Researcher: What is the target?

Modeller: It is a gamma-glutamylcyclotransferase family protein from a Planctomycetota bacterium, possibly just one domain of it.

Researcher: The target sequence is MNPNDPLLLFVYGTLKRGERNHPLLMDEKYLGDTGTSPDYLLVDLGPYPGMVEKPLEGFSVQGELFEIPYKLIIELDKIEDAPFLFNLELITLADGSKAFSYLYKQSIEGGRILSEGVWQS

The starting design, a 94-residue minibinder, is MEIEELLKEFVILLLKFAEGESDKEEVLAELAKLKPKIFDKLEESGYGDEDLEEIKKKFKELLEEEGVKDEVFEFAFEDLLYILEKAKEKKEEQ

The two are predicted to dock like this:
């Protein structure tokens, strides 16, 4: 396998279609809209949202699924200030399948919980 | 765990990914877990610029020893350089 091998990326914030960072995914395969299992919180942090784990007590976060080449992770890490601000981690989708997503790694203190599981700029 | 051990683990996972020996998704998940461990170790260390240069050299040697080639070598080294730069940046902001 090589850097062009595909992975599934779930996006819920600025990488979604119509959001400011989506151009990074414009050449990648959009697979459809989906949600996470109810094990996450979506938090409005001001200029961007963050998703954090909340096992068994969370919400389904709504977003978009893409197929991307592994090599794109280096560029996405730069935009997400990974692994400090966000980190790419394996998550569970509502249908039980797995995908990668950028989880927020800093304090959510002062953020607003988006209980509907949807973020738009 | 010491930085050298983390670098060796990184190279082993890259080989598994490149060669397709394991489930690709599982290997990628393990790589994703390893990167913050490397970052955290670098951030909490007393490493100066000379130490970071030795880390880069050691990583390059490990990649060569294990026969990591071409595009995989370039992406792996770029990934390490990014992690090193990020750790230094965040340490200086403290």
């Amino acid at each position: 396998m090589n850097p062009n091998d595909p992975l599934l990326l779930f996006v819920y914030g600025t990488l979604k279609r119509g959001e400011r960072n989506h151009p990074l995914l414009m050449d990648e395969k959009y697979l459809g809209d989906t949600g996470t299992s109810p094990d996450y919180l979506l938090v409005d942090l001001g200029p961007y949202p963050g998703m954090v784990e909340k096992p068994l007590e969370g919400f389904s976060v709504q977003g978009e699924l893409f197929e991307i080449p592994y090599k794109l992770i280096i560029e996405l890490d730069k935009i997400e200030d990974a692994p400090f601000l966000f980190n790419l981690e394996l998550i569970t989708l509502a249908d039980g399948s797995k995908a990668f997503s950028y989880l927020y790694k800093q304090s959510i203190e002062g953020g607003r919980i988006l209980s509907e599981g949807v973020w738009q700029s | 765990m010491e930085i050298e051990e983390l670098l060796k683990e990184f190279v082993i996972l890259l080989l598994k990914f490149a060669e397709g020996e394991s489930d690709k998704e599982e290997v990628l998940a393990e790589l994703a877990k390893l990167k913050p461990k490397i970052f955290d170790k670098l951030e909490e260390s007393g490493y100066g610029d000379e130490d970071l240069e030795e880390i880069k050299k050691k990583f390059k040697e490990l990649l060569e020893e294990e026969g990591v080639k071409d595009e995989v070598f370039e992406f792996a080294f770029e990934d390490l350089l990014y992690i090193l730069e990020k750790a230094k940046e965040k340490k200086e902001e403290q």

Where does it sit?

Modeller: Its first, second and fourth helices cover the target's N-terminus, the helix from Tyr70 to Lys78, the loop from Asp81 to Phe84, and neighbouring strands. All structures and binding effects here are computed, not measured.

Researcher: The first trial is F17Y/P36I/K86H. The binder's Phe17 rests on target Tyr70, its Pro36 on Pro83 and Asn87, and its Lys86 forms a salt bridge with Asp81. What happens?

Modeller: The combination is predicted to impair binding. Tyr17 moves to target Met1, Ile36 keeps only Asn87, and His86 hydrogen-bonds to Asp81 instead. No substitution can be blamed individually, and the starting design remains the parent sequence.

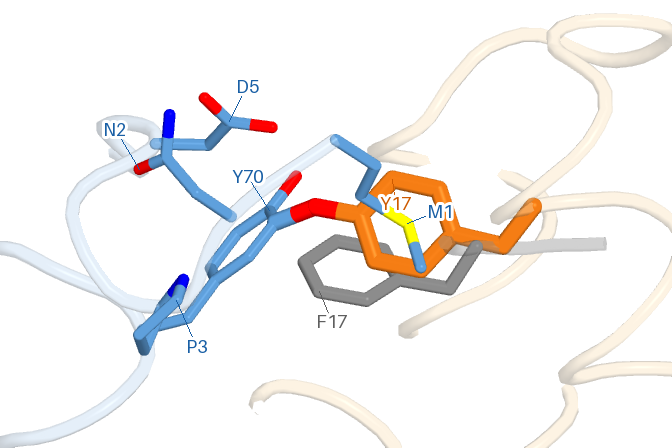
F17Y near target Met1 and Tyr70, with the old side chain gray, the new one orange and target residues blue. Throughout, dashed lines are the polar contacts of just the one model drawn; some don't hold up in repeat predictions, and the text doesn't count them.

Researcher: What about F17W/A18Y? The binder's Ala18 has a backbone hydrogen bond to target Met1.

Modeller: Predicted binding is essentially unchanged, so neither is kept. Trp17 reaches both Met1 and Tyr70 on the target, but Tyr18 loses the backbone bond. Gain and loss may cancel.

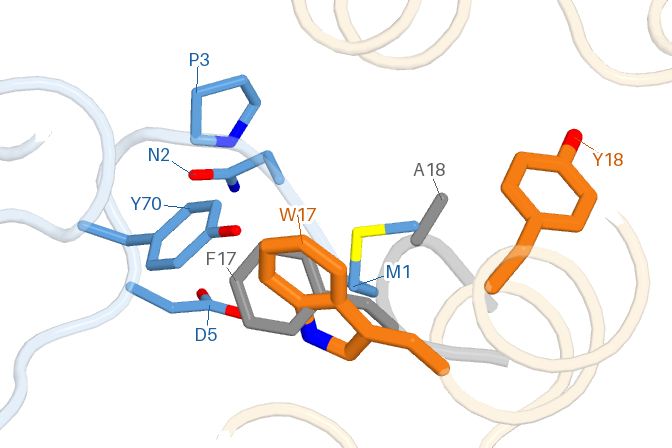
F17W/A18Y beside target Met1, Pro3 and Tyr70.

Researcher: And E25Y/A32S? The binder's Glu25 only grazes target Lys98 and Phe100, while its Ala32 backbone bonds to Asn87.

Modeller: This design is expected to be a stronger binder and becomes the parent sequence. Tyr25 lies against target Leu7, Lys98 and Phe100 and hydrogen-bonds to the Leu8 backbone. Ser32 keeps Asn87 and adds a bond to the target's Leu88 backbone. An aromatic ring plausibly suits these largely nonpolar strands, though either substitution could contribute.

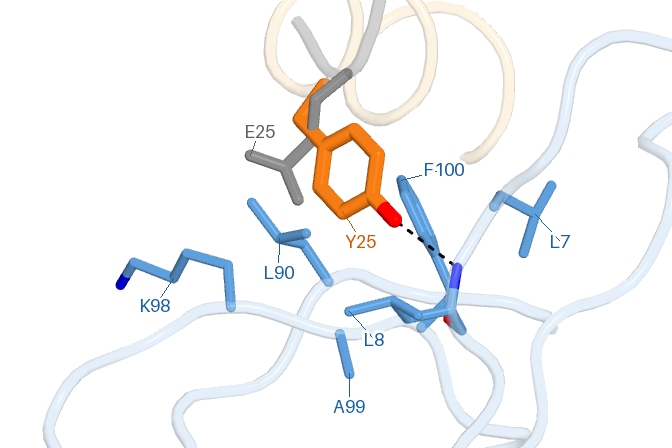
E25Y among target Leu7, Leu8, Lys98 and Phe100.

Researcher: What does S32E do to that serine's bonds with target Asn87 and Leu88?

Modeller: Binding is predicted to stay about level, and the serine stays. Glu32 keeps the Asn87 bond and leans on Leu88 without bonding to it, suggesting that the serine's extra bond is replaceable.

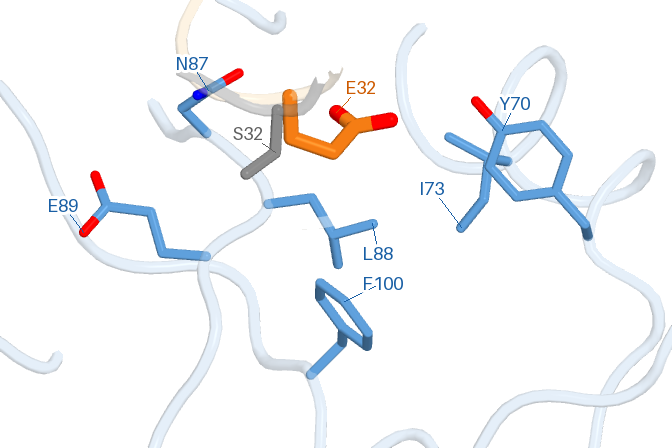
S32E beside target Asn87 and Leu88.

Researcher: Next is Y82F. The binder's Tyr82 touches target Asp77, Lys78 and Ala82, and hydrogen-bonds to the backbones of Asp77 and Ala82.

Modeller: Removing the hydroxyl is predicted to impair binding. Phe82 still meets Asp77 and Lys78, but both bonds go. They probably help in this parent sequence, since a new salt bridge from binder Lys35 to target Asp77 does not compensate.

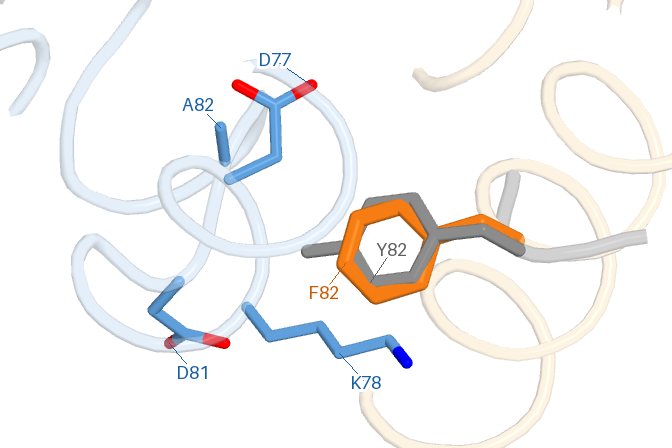
Y82F beside target Asp77, Lys78 and Ala82.

Researcher: How does L28A/K86Q fare? The binder's Leu28 sits against target Tyr70 and Phe100, and its Lys86 pairs with Asp81.

Modeller: It is expected to be a much weaker binder. Ala28 touches target Leu7 and Phe100 but loses Tyr70. Gln86 trades the salt bridge for hydrogen bonds to target Asp81 and Ala82. Shrinking the leucine may leave a gap between the aromatic rings, but that effect is not isolated.

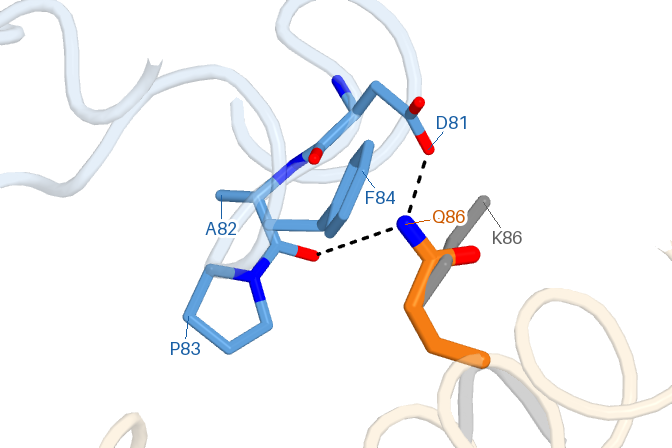
K86Q beside target Asp81 and Ala82.

Researcher: Then L14D/K86W, where binder Leu14 touches target Met1 and Lys86 again starts paired with Asp81?

Modeller: Together they are predicted to impair binding severely. Asp14 has no lasting target contact. Trp86 lies against Asp81 and hydrogen-bonds to it, while binder Lys90 loses target Phe84. A carboxylate is a poor partner for methionine, which may explain part of the loss.

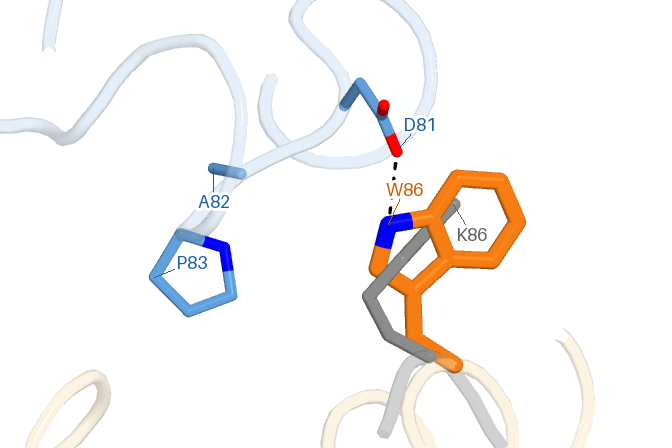
K86W near target Asp81, Ala82 and Pro83.

Researcher: Consider E19Y/A29I/F39Y. The binder's Glu19 brushes target Met1, its Ala29 touches Leu90, and its Phe39 covers Pro83 and Phe84.

Modeller: A far weaker binder is expected. Tyr19 remains marginal and Ile29 adds target Phe100, but Tyr39 loses steady contact, and binder Ser32 loses its Leu88 bond. Perhaps the hydroxyl fits the nonpolar loop patch badly, or the isoleucine crowds the second helix.

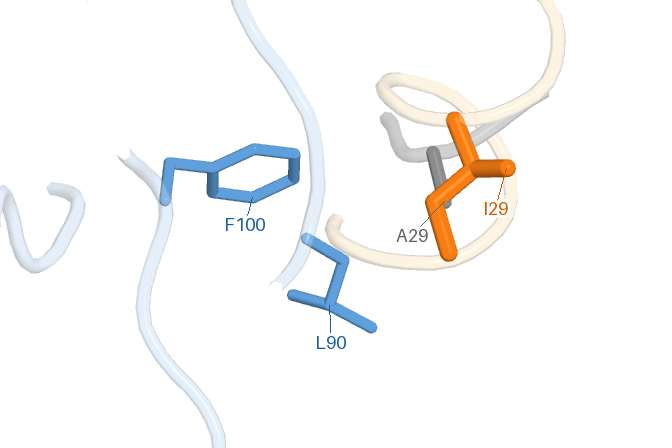
A29I beside target Leu90 and Phe100.

Researcher: What about Y82A, removing the binder ring that meets target Asp77, Lys78 and Ala82?

Modeller: That is predicted to impair binding. The alanine makes no persistent target contact, and although binder Lys35 again pairs with Asp77, this apparently cannot replace the tyrosine's packing and bonds.

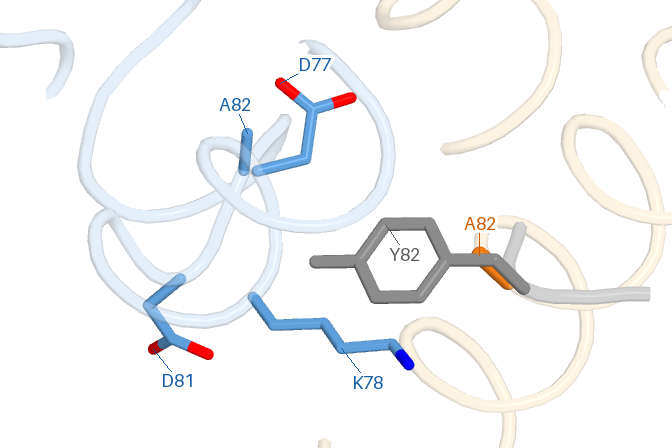
Y82A near target Asp77, Lys78 and Ala82.

Researcher: And Y25D/Y82P? The binder's Tyr25 lies across the target strands, and its Tyr82 bonds to the Asp77 and Ala82 backbones.

Modeller: The result is expected to be a much weaker binder, and its pose shifts. Asp25 touches target Phe100 and bonds to Tyr70, but loses Leu7, Leu8 and Lys98. Pro82 scarcely reaches target Phe84. Besides removing both rings, the pair puts a proline in the fourth helix, which may distort it.

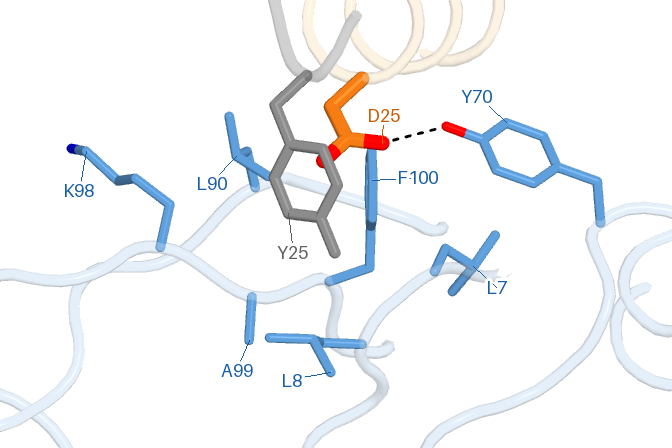
Y25D among target Leu7, Tyr70, Lys98 and Phe100.

Researcher: What does K90E do? The binder's Lys90 forms a salt bridge with target Asp81 and rests against Phe84.

Modeller: This single substitution is predicted to impair binding greatly. Glu90 still touches Phe84 but sets a negative charge beside Asp81. Turning attraction into repulsion is the likely cause.

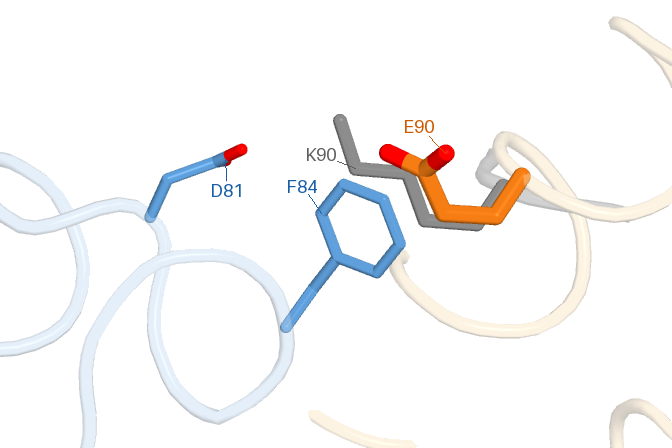
K90E beside target Asp81 and Phe84.

Researcher: Next comes L14K/A18G/E71D. The binder's Leu14 and Ala18 touch target Met1, Ala18 also through a backbone bond, and its Glu71 touches Pro3.

Modeller: This is expected to be a far weaker binder. Lys14 bonds to target Tyr70 instead, Gly18 hardly meets Met1, and Asp71 loses steady contact. All three loosen the hold on the target's N-terminus, and glycine may also destabilize the helix.

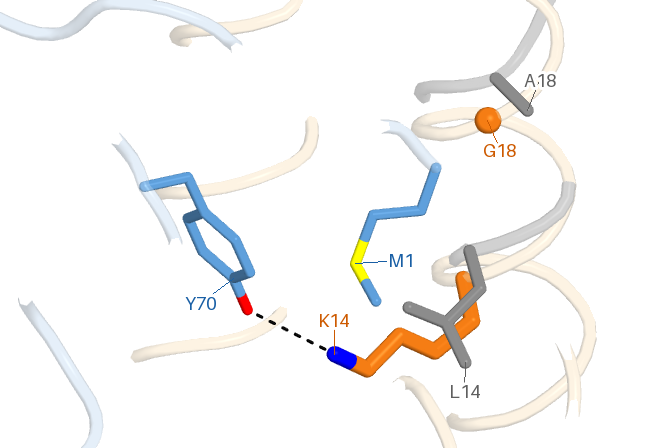
L14K/A18G near target Met1 and Tyr70.

Researcher: How about Y25D/K35V/V72L? Besides Tyr25 on the strands, this changes binder Lys35, which skims target Tyr70, Ile73, Asp77 and Pro83, and binder Val72, which touches Met1.

Modeller: The prediction is that it impairs binding sharply. Asp25 keeps only target Phe100, Val35 settles on Pro83, and Leu72 all but loses Met1. Both Asp25 designs fit a preference for a ring there, though neither isolates it.

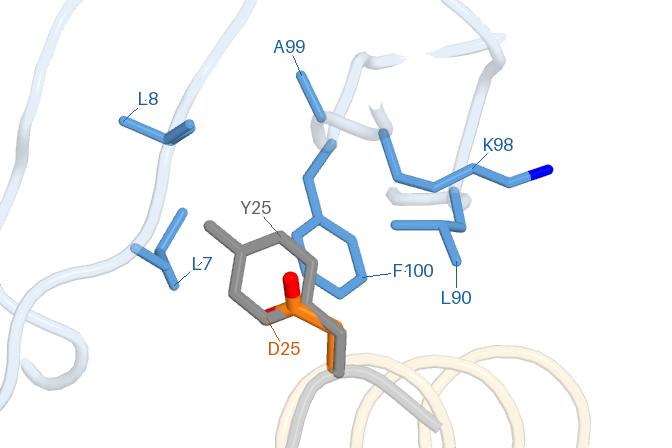
Y25D beside target Leu7, Leu8, Lys98 and Phe100.

Researcher: And K24M/E78H? The binder's Lys24 pairs with target Asp5, while its Glu78 touches Ile74 near the like-charged Glu75.

Modeller: A weaker binder is expected. Met24 contacts target Met1 and Asp5 without a salt bridge, His78 keeps Ile74, and binder Tyr25 loses Lys98. Those losses may outweigh any relief from repulsion.

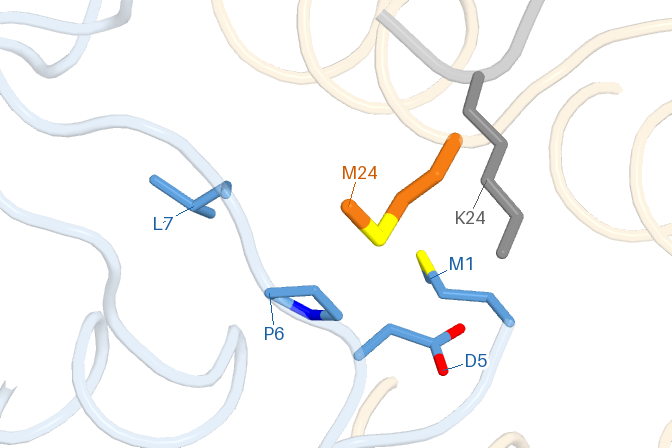
K24M near target Met1 and Asp5.

Researcher: What of E19R/F75L? The binder's Glu19 is at the fringe of target Met1, and its Phe75 nestles among Met1, Pro3, Tyr70, Lys71 and Ile74.

Modeller: These are predicted to impair binding. Arg19 makes no stable contact, and Leu75 retains only target Tyr70 and Ile74. Leucine is probably too small to span the target's helix and N-terminus, although the arginine could also matter.

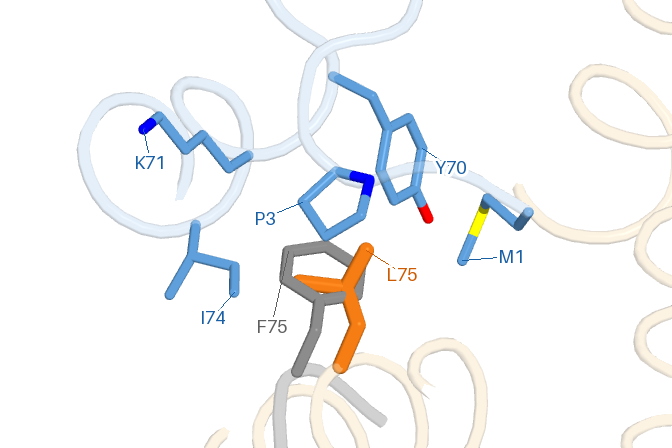
F75L among target Met1, Pro3, Tyr70, Lys71 and Ile74.

Researcher: Take L28K/F75H/K90R. The binder's Leu28 meets target Tyr70 and Phe100, its Phe75 fills that same hollow, and its Lys90 meets Asp81 and Phe84.

Modeller: It is expected to be a much weaker binder. Lys28 keeps target Phe100 and bonds to the Pro6 backbone but loses Tyr70. His75 loses Met1, and Arg90 keeps Phe84 without the salt bridge. Polar groups in nonpolar positions may be costly, and positive charge alone does not seem to secure the Asp81 pairing.

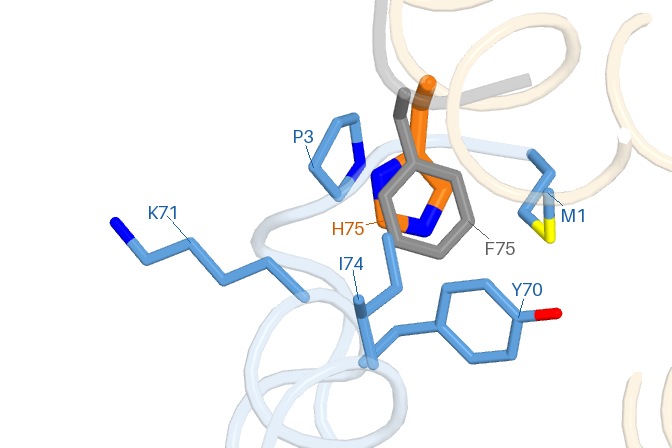
F75H among target Met1, Pro3, Tyr70, Lys71 and Ile74.

Researcher: What happens with P36K/Y82V/K86L? The binder's Pro36 touches target Pro83 and Asn87, its Tyr82 bonds to the Asp77 and Ala82 backbones, and its Lys86 pairs with Asp81.

Modeller: The set is predicted to improve binding and becomes the parent sequence. Lys36 keeps target Pro83, Val82 touches Lys78, and Leu86 lies against Asp81 and Phe84. Binder Lys35 pairs with Asp77, as it also does in some designs predicted to be weaker. Leucine's nonpolar contact, or removing a proline from a helix, may outweigh the lost bonds. Tyr82 is thus dispensable in this combination.

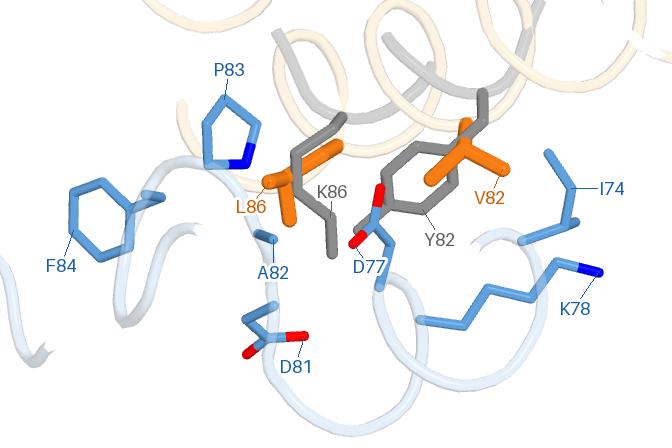
Y82V/K86L near target Lys78, Asp81 and Phe84.

Researcher: And S32Q/K36E/L86I? The binder's Ser32 bonds to target Asn87 and Leu88, its Lys36 touches Pro83, and its Leu86 touches Asp81 and Phe84.

Modeller: Here a weaker binder is expected. Gln32 touches Leu88 but loses both bonds. Glu36 keeps Pro83 and pairs with target Lys105, yet sits near target Glu89. Ile86 only grazes Asp81, so its branching may reach the loop less well than leucine's, one of several possible causes.

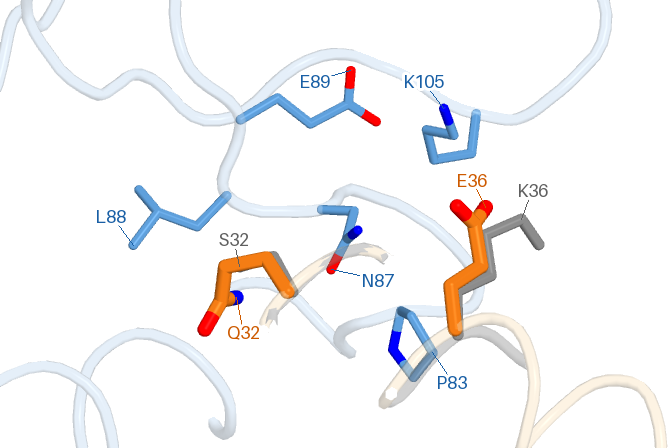
K36E and S32Q near target Pro83, Asn87, Leu88, Glu89 and Lys105.

Researcher: What about F17Y alone? In this parent sequence, binder Phe17 rests on target Met1.

Modeller: It is predicted to improve binding and is kept. Tyr17 retains Met1 and hydrogen-bonds to target Asp5, while binder Glu71 gains a bond to Asn4. The hydroxyl probably helps anchor the N-terminus. The first trial includes this substitution too, but with different partners and another parent sequence.

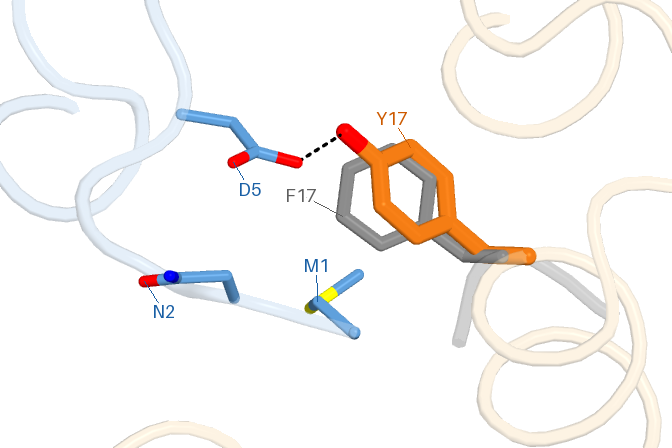
F17Y beside target Met1, Asn2 and Asp5.

Researcher: Which design is best overall?

Modeller: That one, carrying F17Y/E25Y/A32S/P36K/Y82V/K86L. It is expected to be a much stronger binder than the starting design, and its predicted interface is confident.

Its sequence is MEIEELLKEFVILLLKYAEGESDKYEVLAELSKLKKKIFDKLEESGYGDEDLEEIKKKFKELLEEEGVKDEVFEFAFEDLLVILELAKEKKEEQ

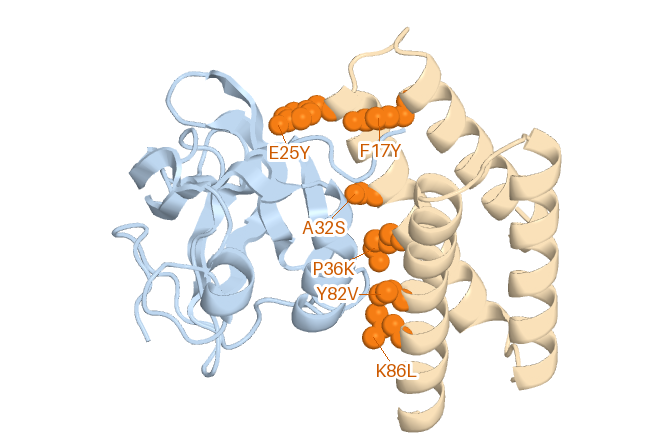
The final complex, with the target pale blue, the binder pale orange and side chains that differ from the start as orange spheres.

Researcher: So what does this target want from a binder?

Modeller: The predictions favor nonpolar packing edged with well-placed polar groups. Binder Tyr25 and Leu28 cover the target's strands and Tyr70, and binder Phe75 spans its helix and N-terminus. Binder Leu14 and Val72 meet target Met1, with Tyr17 and Lys24 engaging Asp5. At the target's loop, the predictions favor binder Phe39 and Leu86 against Phe84, and Lys90 pairing with Asp81. Binder position 32 accepts serine or glutamate, while position 82 suits tyrosine, or valine when accompanied by Lys36 and Leu86.

They most directly disfavor an acid at binder position 90, and trimming Tyr82 to phenylalanine or alanine alone. They also argue against smaller or charged replacements at binder positions 14, 25, 28 and 75, and proline at 82, though that evidence comes only from combined substitutions.